Student: The target is a ketosteroid isomerase from a gammaproteobacterium, possibly one domain of it: MMSIEENKKLIKKVLARGLDVMEFLDEDAVWVIPGFGTYRGKQDIYAKLLAPTEKLMESMGSSVITNIIAEGDYVVVESYAKDRMTKSGKPYNNTYCQVYKVVDGLVHEINEYADTAFAKDVFAGG

The starting design is a 66-residue minibinder: MFTIRARETEKKFWLTLFRGEPFARIAVNKETGEARLYPADPNAPAEDLARAVEAAQEFVRRRLAQ

In silico complex, binder last:
Amino acid sequence: MMSIEENKKLIKKVLARGLDVMEFLDEDAVWVIPGFGTYRGKQDIYAKLLAPTEKLMESMGSSVITNIIAEGDYVVVESYAKDRMTKSGKPYNNTYCQVYKVVDGLVHEINEYADTAFAKDVFAGG
Amino acid sequence: MFTIRARETEKKFWLTLFRGEPFARIAVNKETGEARLYPADPNAPAEDLARAVEAAQEFVRRRLAQ
Repeated sequence: MMSIEENKKLIKKVLARGLDVMEFLDEDAVWVIPGFGTYRGKQDIYAKLLAPTEKLMESMGSSVITNIIAEGDYVVVESYAKDRMTKSGKPYNNTYCQVYKVVDGLVHEINEYADTAFAKDVFAGG
Repeated sequence: MFTIRARETEKKFWLTLFRGEPFARIAVNKETGEARLYPADPNAPAEDLARAVEAAQEFVRRRLAQ
């Protein structure tokens, strides 16, 4: 059982890792991104979300945390991307609110809210 | 032939194998040598997936022998 402060520390590590986050996920973790999809389990998260994202991105840059709040098993992070660049040469510095559920030191749930109109402009316009 | 990006944790190596693009993520247990495979394309040829696992386990064996 981890404290609220330990949970915050874990999620700060997760945000610092860009796409290299598989070790932090429970095998049955669920990642929901409204407007894009729901990815259930590590295999789907890797194959359908993380690997395709890595193929599209030149650099993930860094995440700048503007607020972090925790209670019980939940950590909520507000952040924005800095120096994030697509392979097509478009900057992609979106803003995010992510709700993480942490159980026994592993992330079990991620609900990720971003500016989907911005994402659509960057990726859907081709 | 795979390019390997590796990160070592206390109990495991976490590897990403590339063939130009991401091919698979593989976790290898340092004590047992057991590998858990997460293909970028689950429909990739079985022999390629087997080769990826073998490459990951060999990489870890070499790193542990140093």

What is the site like?

Tutor: It is mostly helical, with the target's Met22 and Tyr46 among charged residues such as Arg17, Asp20, Glu23, Glu27, Glu54 and Lys55. All structures and binding effects here are inferred by computation, not observed.

Student: The first round is Y38L. The binder's Tyr38 lies against the target's Met22, Glu27, Lys42, Gln43 and Tyr46, and hydrogen-bonds to Glu27.

Tutor: Predicted binding is much weaker, and no reliable pose emerges. Leucine probably cannot replace both the broad ring and its hydroxyl.

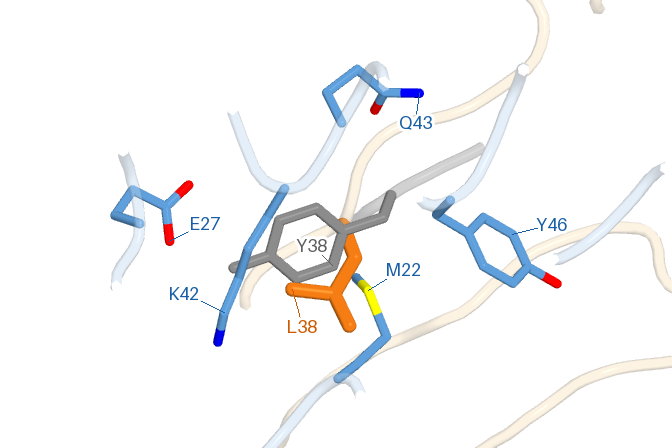
Y38L overlaid on the earlier pose near Met22, Glu27, Lys42, Gln43 and Tyr46, with the old side chain gray, the new orange and target residues blue. Only one of the repeated predictions is pictured each time, with dashes for its possible hydrogen bonds; only those that persist from model to model count as bonds in the text.

Student: What about F18G? Phe18, on the binder's second strand, rests on the target's Glu54.

Tutor: Predicted binding is essentially unchanged. Glycine loses that contact, while the binder's Pro39 gains packing on Gln43. The ring seems dispensable, but the starting design stays the current lead.

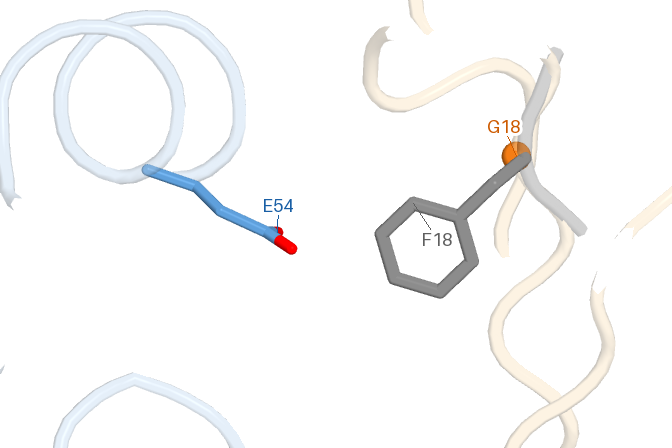
F18G beside the target's Glu54.

Student: And A24F, where the third strand's alanine just grazes the target's Tyr46?

Tutor: It is expected to hurt badly. The pose becomes uncertain, perhaps because a ring has no room there.

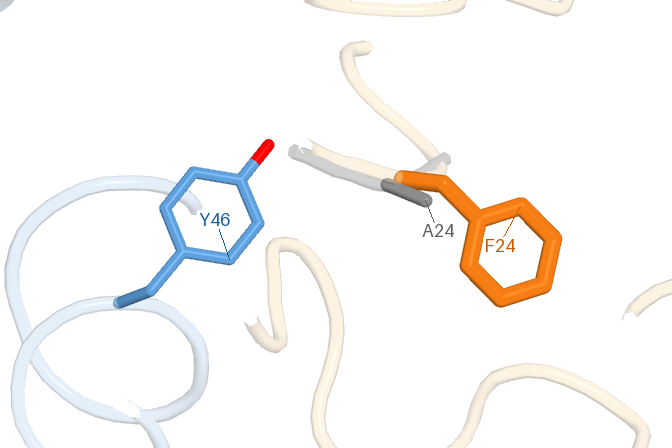
F24 from A24F overlaid on the earlier pose near the target's Tyr46.

Student: Next is P22V/Y38F/P42M. Besides Tyr38, this changes two loop prolines: Pro22 against the target's Glu54 and Lys55, and Pro42 against Ala47.

Tutor: The variant is predicted to bind far worse, with no dependable pose. It gives up a hydroxyl and two backbone restraints together, so no single change can be blamed.

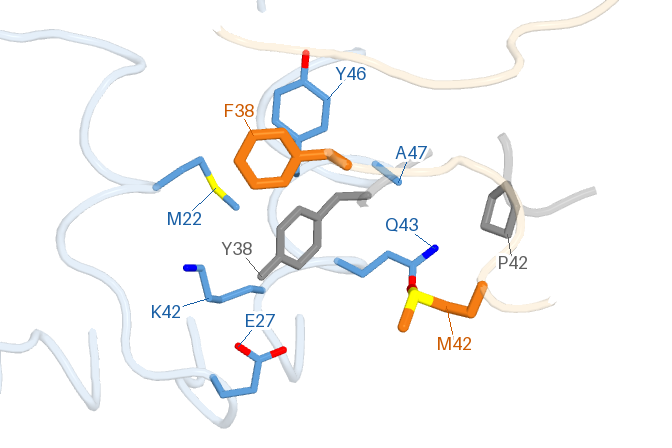
Y38F and P42M near the target's Met22, Glu27, Lys42, Gln43, Tyr46 and Ala47.

Student: What does P22K do alone, at that Glu54 and Lys55 contact?

Tutor: Predicted affinity decreases sharply, and the binder finds no convincing placement. Proline's compact ring may both fit this surface and hold the loop in shape.

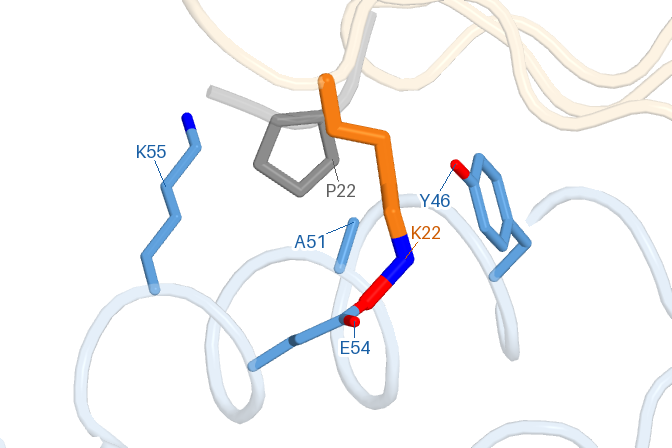
P22K near the target's Tyr46, Ala51, Glu54 and Lys55.

Student: Now R7N. Arg7, on the first strand, forms salt bridges with the target's Asp20 and Glu23 but presses against the like-charged Arg17.

Tutor: Predicted binding is stronger, making this the current lead. Asn7 packs and hydrogen-bonds with Arg17. The binder's Arg5 picks up Asp20, and its Arg25 picks up Glu23, though now close to Arg17. Thinning this cluster of positive charges may help, since other arginines cover the acids.

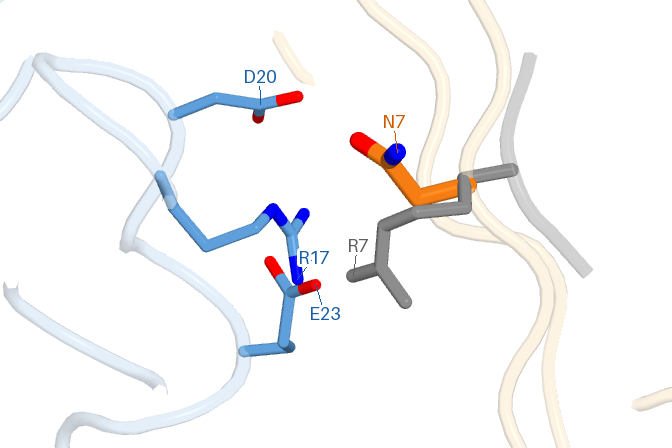
R7N among the target's Arg17, Asp20 and Glu23.

Student: How about A40L? This loop alanine lightly brushes the target's Tyr46, Ala47 and Ala51.

Tutor: Predicted binding is greatly reduced, and the pose is unresolved. The loop probably sits too near the helix for a larger side chain.

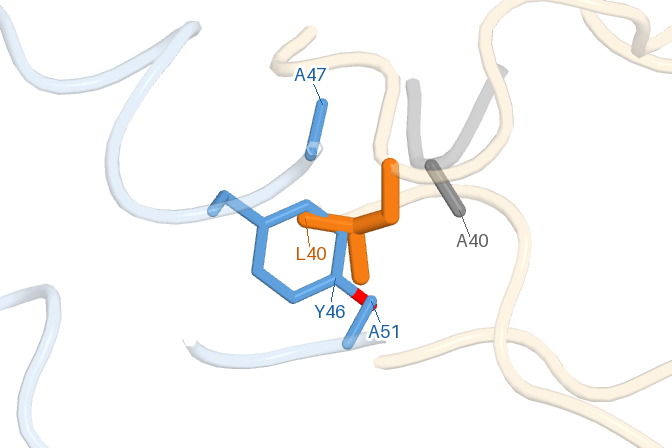
A40L overlaid on the earlier pose near the target's Tyr46, Ala47 and Ala51.

Student: Then N7R/R25L/R36K. Asn7 bonds to the target's Arg17. Arg25, on the third strand, bridges to Asp20 and Glu23 and covers Met22 and Tyr46. Arg36, on the fourth, pairs with Glu27.

Tutor: Predicted affinity increases, and all three carry forward in the current lead. Arg7 takes Asp20 back from Arg5, again beside Arg17, and Lys36 keeps Glu27. Leu25 retains Met22 and Tyr46, plausibly suiting those greasy surfaces while removing a charge near Arg17. This round cannot separate the contributions, however.

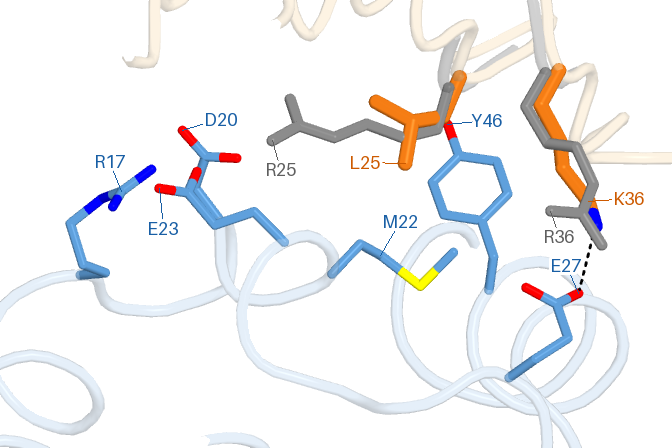
R25L and R36K near the target's Arg17, Asp20, Met22, Glu23, Glu27 and Tyr46.

Student: What of R7Q/W14N/L25V? Arg7 meets the target's Arg17 and Asp20, the second strand's Trp14 lies on Met22 and Glu23, and Leu25 on Met22 and Tyr46.

Tutor: Predicted binding is far weaker. Gln7 and Asn14 now touch the target's Leu106, Asn14 hydrogen-bonds to its Lys42 and Leu25 backbone, and Val25 moves to Lys42 and Gln43. Shrinking two hydrophobic side chains together may let the binder slide off the Met22 patch.

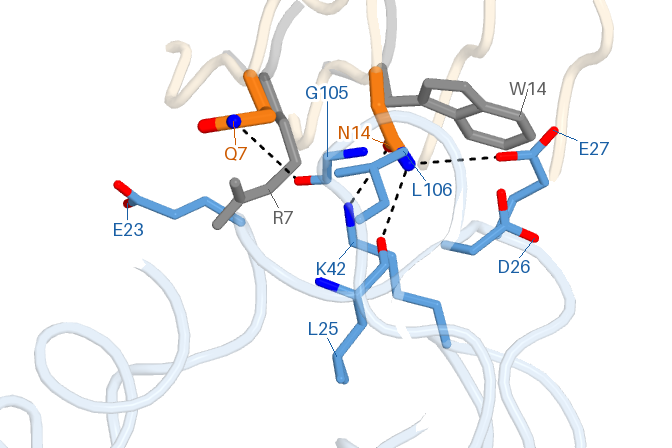
W14N and R7Q, with the old binder overlaid on the new pose, near the target's Glu23, Leu25, Asp26, Glu27, Lys42, Gly105 and Leu106.

Student: And E21R? The binder's loop residue Glu21 packs and forms a salt bridge with the target's Lys55.

Tutor: This one is predicted to bind worse. Arg21 still touches Lys55, but attraction presumably turns to repulsion.

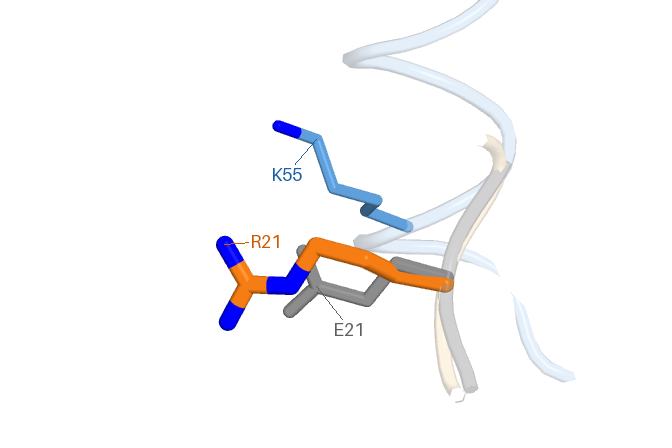
E21R beside the target's Lys55.

Student: Consider R7Y/A24V/P39V. Arg7 contacts the target's Arg17 and Asp20, Ala24 skims Tyr46, and Pro39 makes a backbone hydrogen bond with Gln43.

Tutor: The combination is expected to hurt severely, and yields no trustworthy pose. Crowding at position 24 would fit the A24F result, but either other change could be responsible.

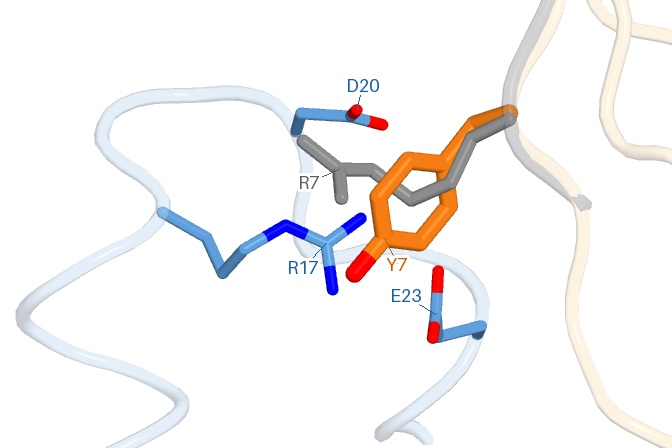
R7Y overlaid on the earlier pose near the target's Arg17, Asp20 and Glu23.

Student: What about L37I, on the fourth strand, where leucine hardly reaches the target's Gln43?

Tutor: Predicted binding is about the same. Isoleucine is equally peripheral, and the current lead stays.

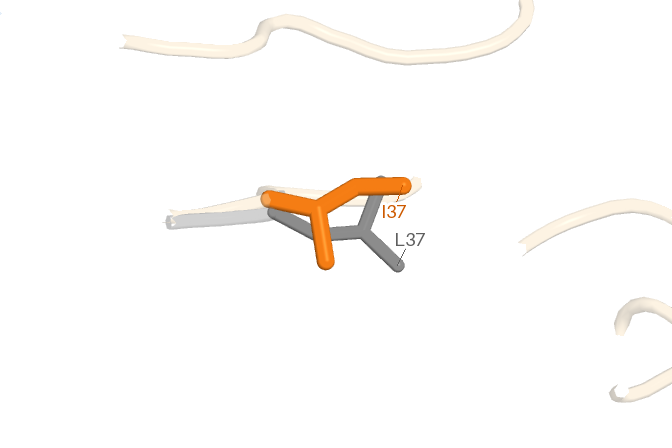
L37I, with no target residue close enough to draw.

Student: And L17V? That second-strand leucine has no lasting contact with the target.

Tutor: Predicted affinity holds roughly level, so the change is not kept. Valine makes no steady contact either, although the target's Asp20 switches partners from Arg7 to Arg5.

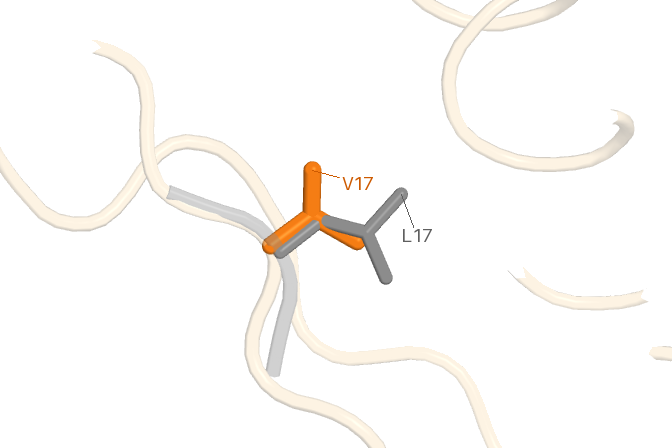
L17V, with no target residue near enough to show.

Student: Next, L25F, replacing the leucine on the target's Met22 and Tyr46.

Tutor: Predicted binding is improved, and this becomes the current lead. Phe25 keeps both partners, and its broad ring probably fits methionine and tyrosine more fully. Arg5 gains Asp20, Arg7 trades Asp20 for Glu23, and Pro22 reaches Ala51. Meanwhile, Trp14 leaves Met22 and Lys36 loses Glu27.

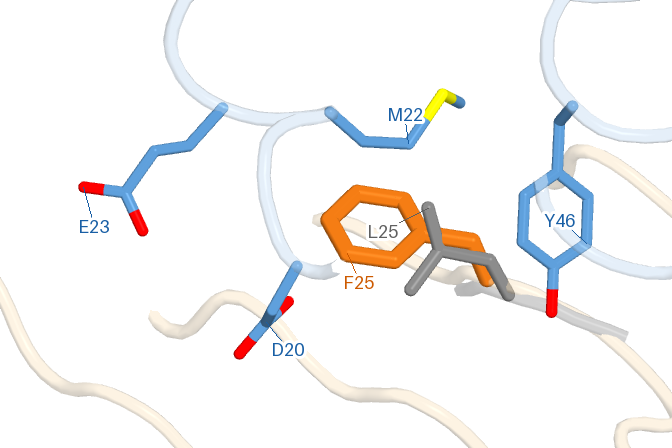
L25F near the target's Asp20, Met22, Glu23 and Tyr46.

Student: How does W14F/F18L/P42A fare? The old residues rest on the target's Glu23, Glu54 and Ala47, respectively.

Tutor: Predicted binding is much reduced, and the pose shifts. Phe14 touches Glu23 and Leu106, Leu18 and Ala42 lose steady contact, and Arg5 abandons Glu54. Since F18G was tolerated earlier, the other two changes are likelier causes, though neither is isolated.

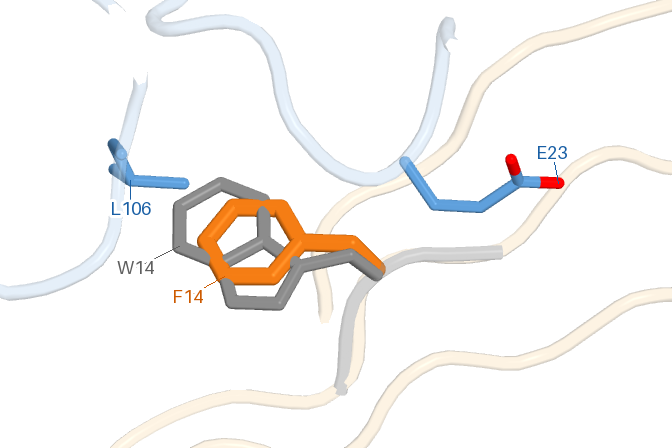
W14F, with the old binder overlaid on the new pose, near the target's Glu23 and Leu106.

Student: What does R7Q do alone? Arg7 now lies against the target's Arg17 and bridges to Glu23.

Tutor: Predicted binding is effectively unchanged, so the current lead stands. Gln7 packs on Arg17 and hydrogen-bonds to Asp20. Lost repulsion may offset the lost salt bridge. With Arg25 gone, there may also be less charge crowding to relieve than when R7N helped.

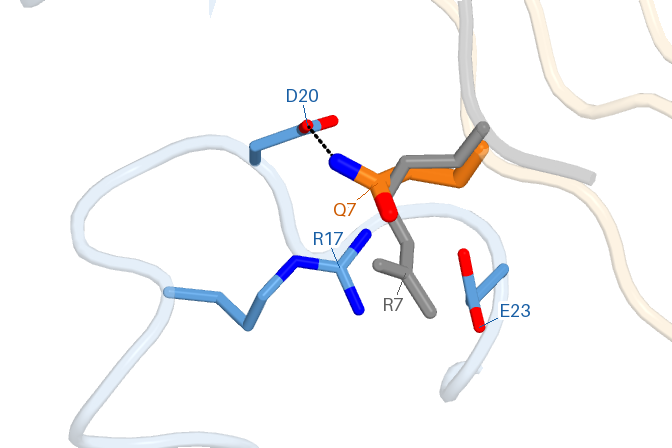
R7Q among the target's Arg17, Asp20 and Glu23.

Student: Which design is best overall?

Tutor: The one from the L25F round, which differs from the start by R25F/R36K. It is predicted to bind far better, with a confidently modelled interface: MFTIRARETEKKFWLTLFRGEPFAFIAVNKETGEAKLYPADPNAPAEDLARAVEAAQEFVRRRLAQ

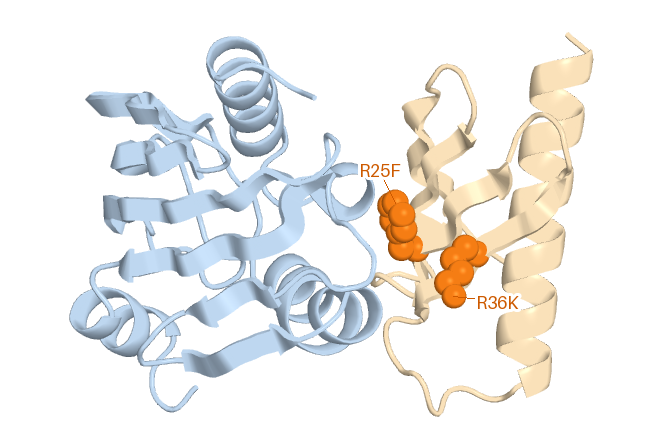
The final complex, with the target pale blue, the binder pale orange and side chains differing from the start as orange spheres.

Student: So what does this target want from a binder?

Tutor: The predictions favor two aromatic anchors: Phe25 on the target's Met22 and Tyr46, and Tyr38 across Met22, Glu27, Lys42 and Gln43. Around them, the binder's Glu21 complements Lys55, Arg5 pairs with Asp20 and Glu54, and Pro22 fits against Ala51, Glu54 and Lys55. Position 7 accepts arginine or an amide, depending on its neighbors. Trp14, Pro39 and Pro42 seem worth keeping, though they were only changed in combinations.

The predictions argue against bulk at binder positions 24 and 40, leucine at 38, positive charge at 21 or 22, and probably clustered arginines facing the target's Arg17.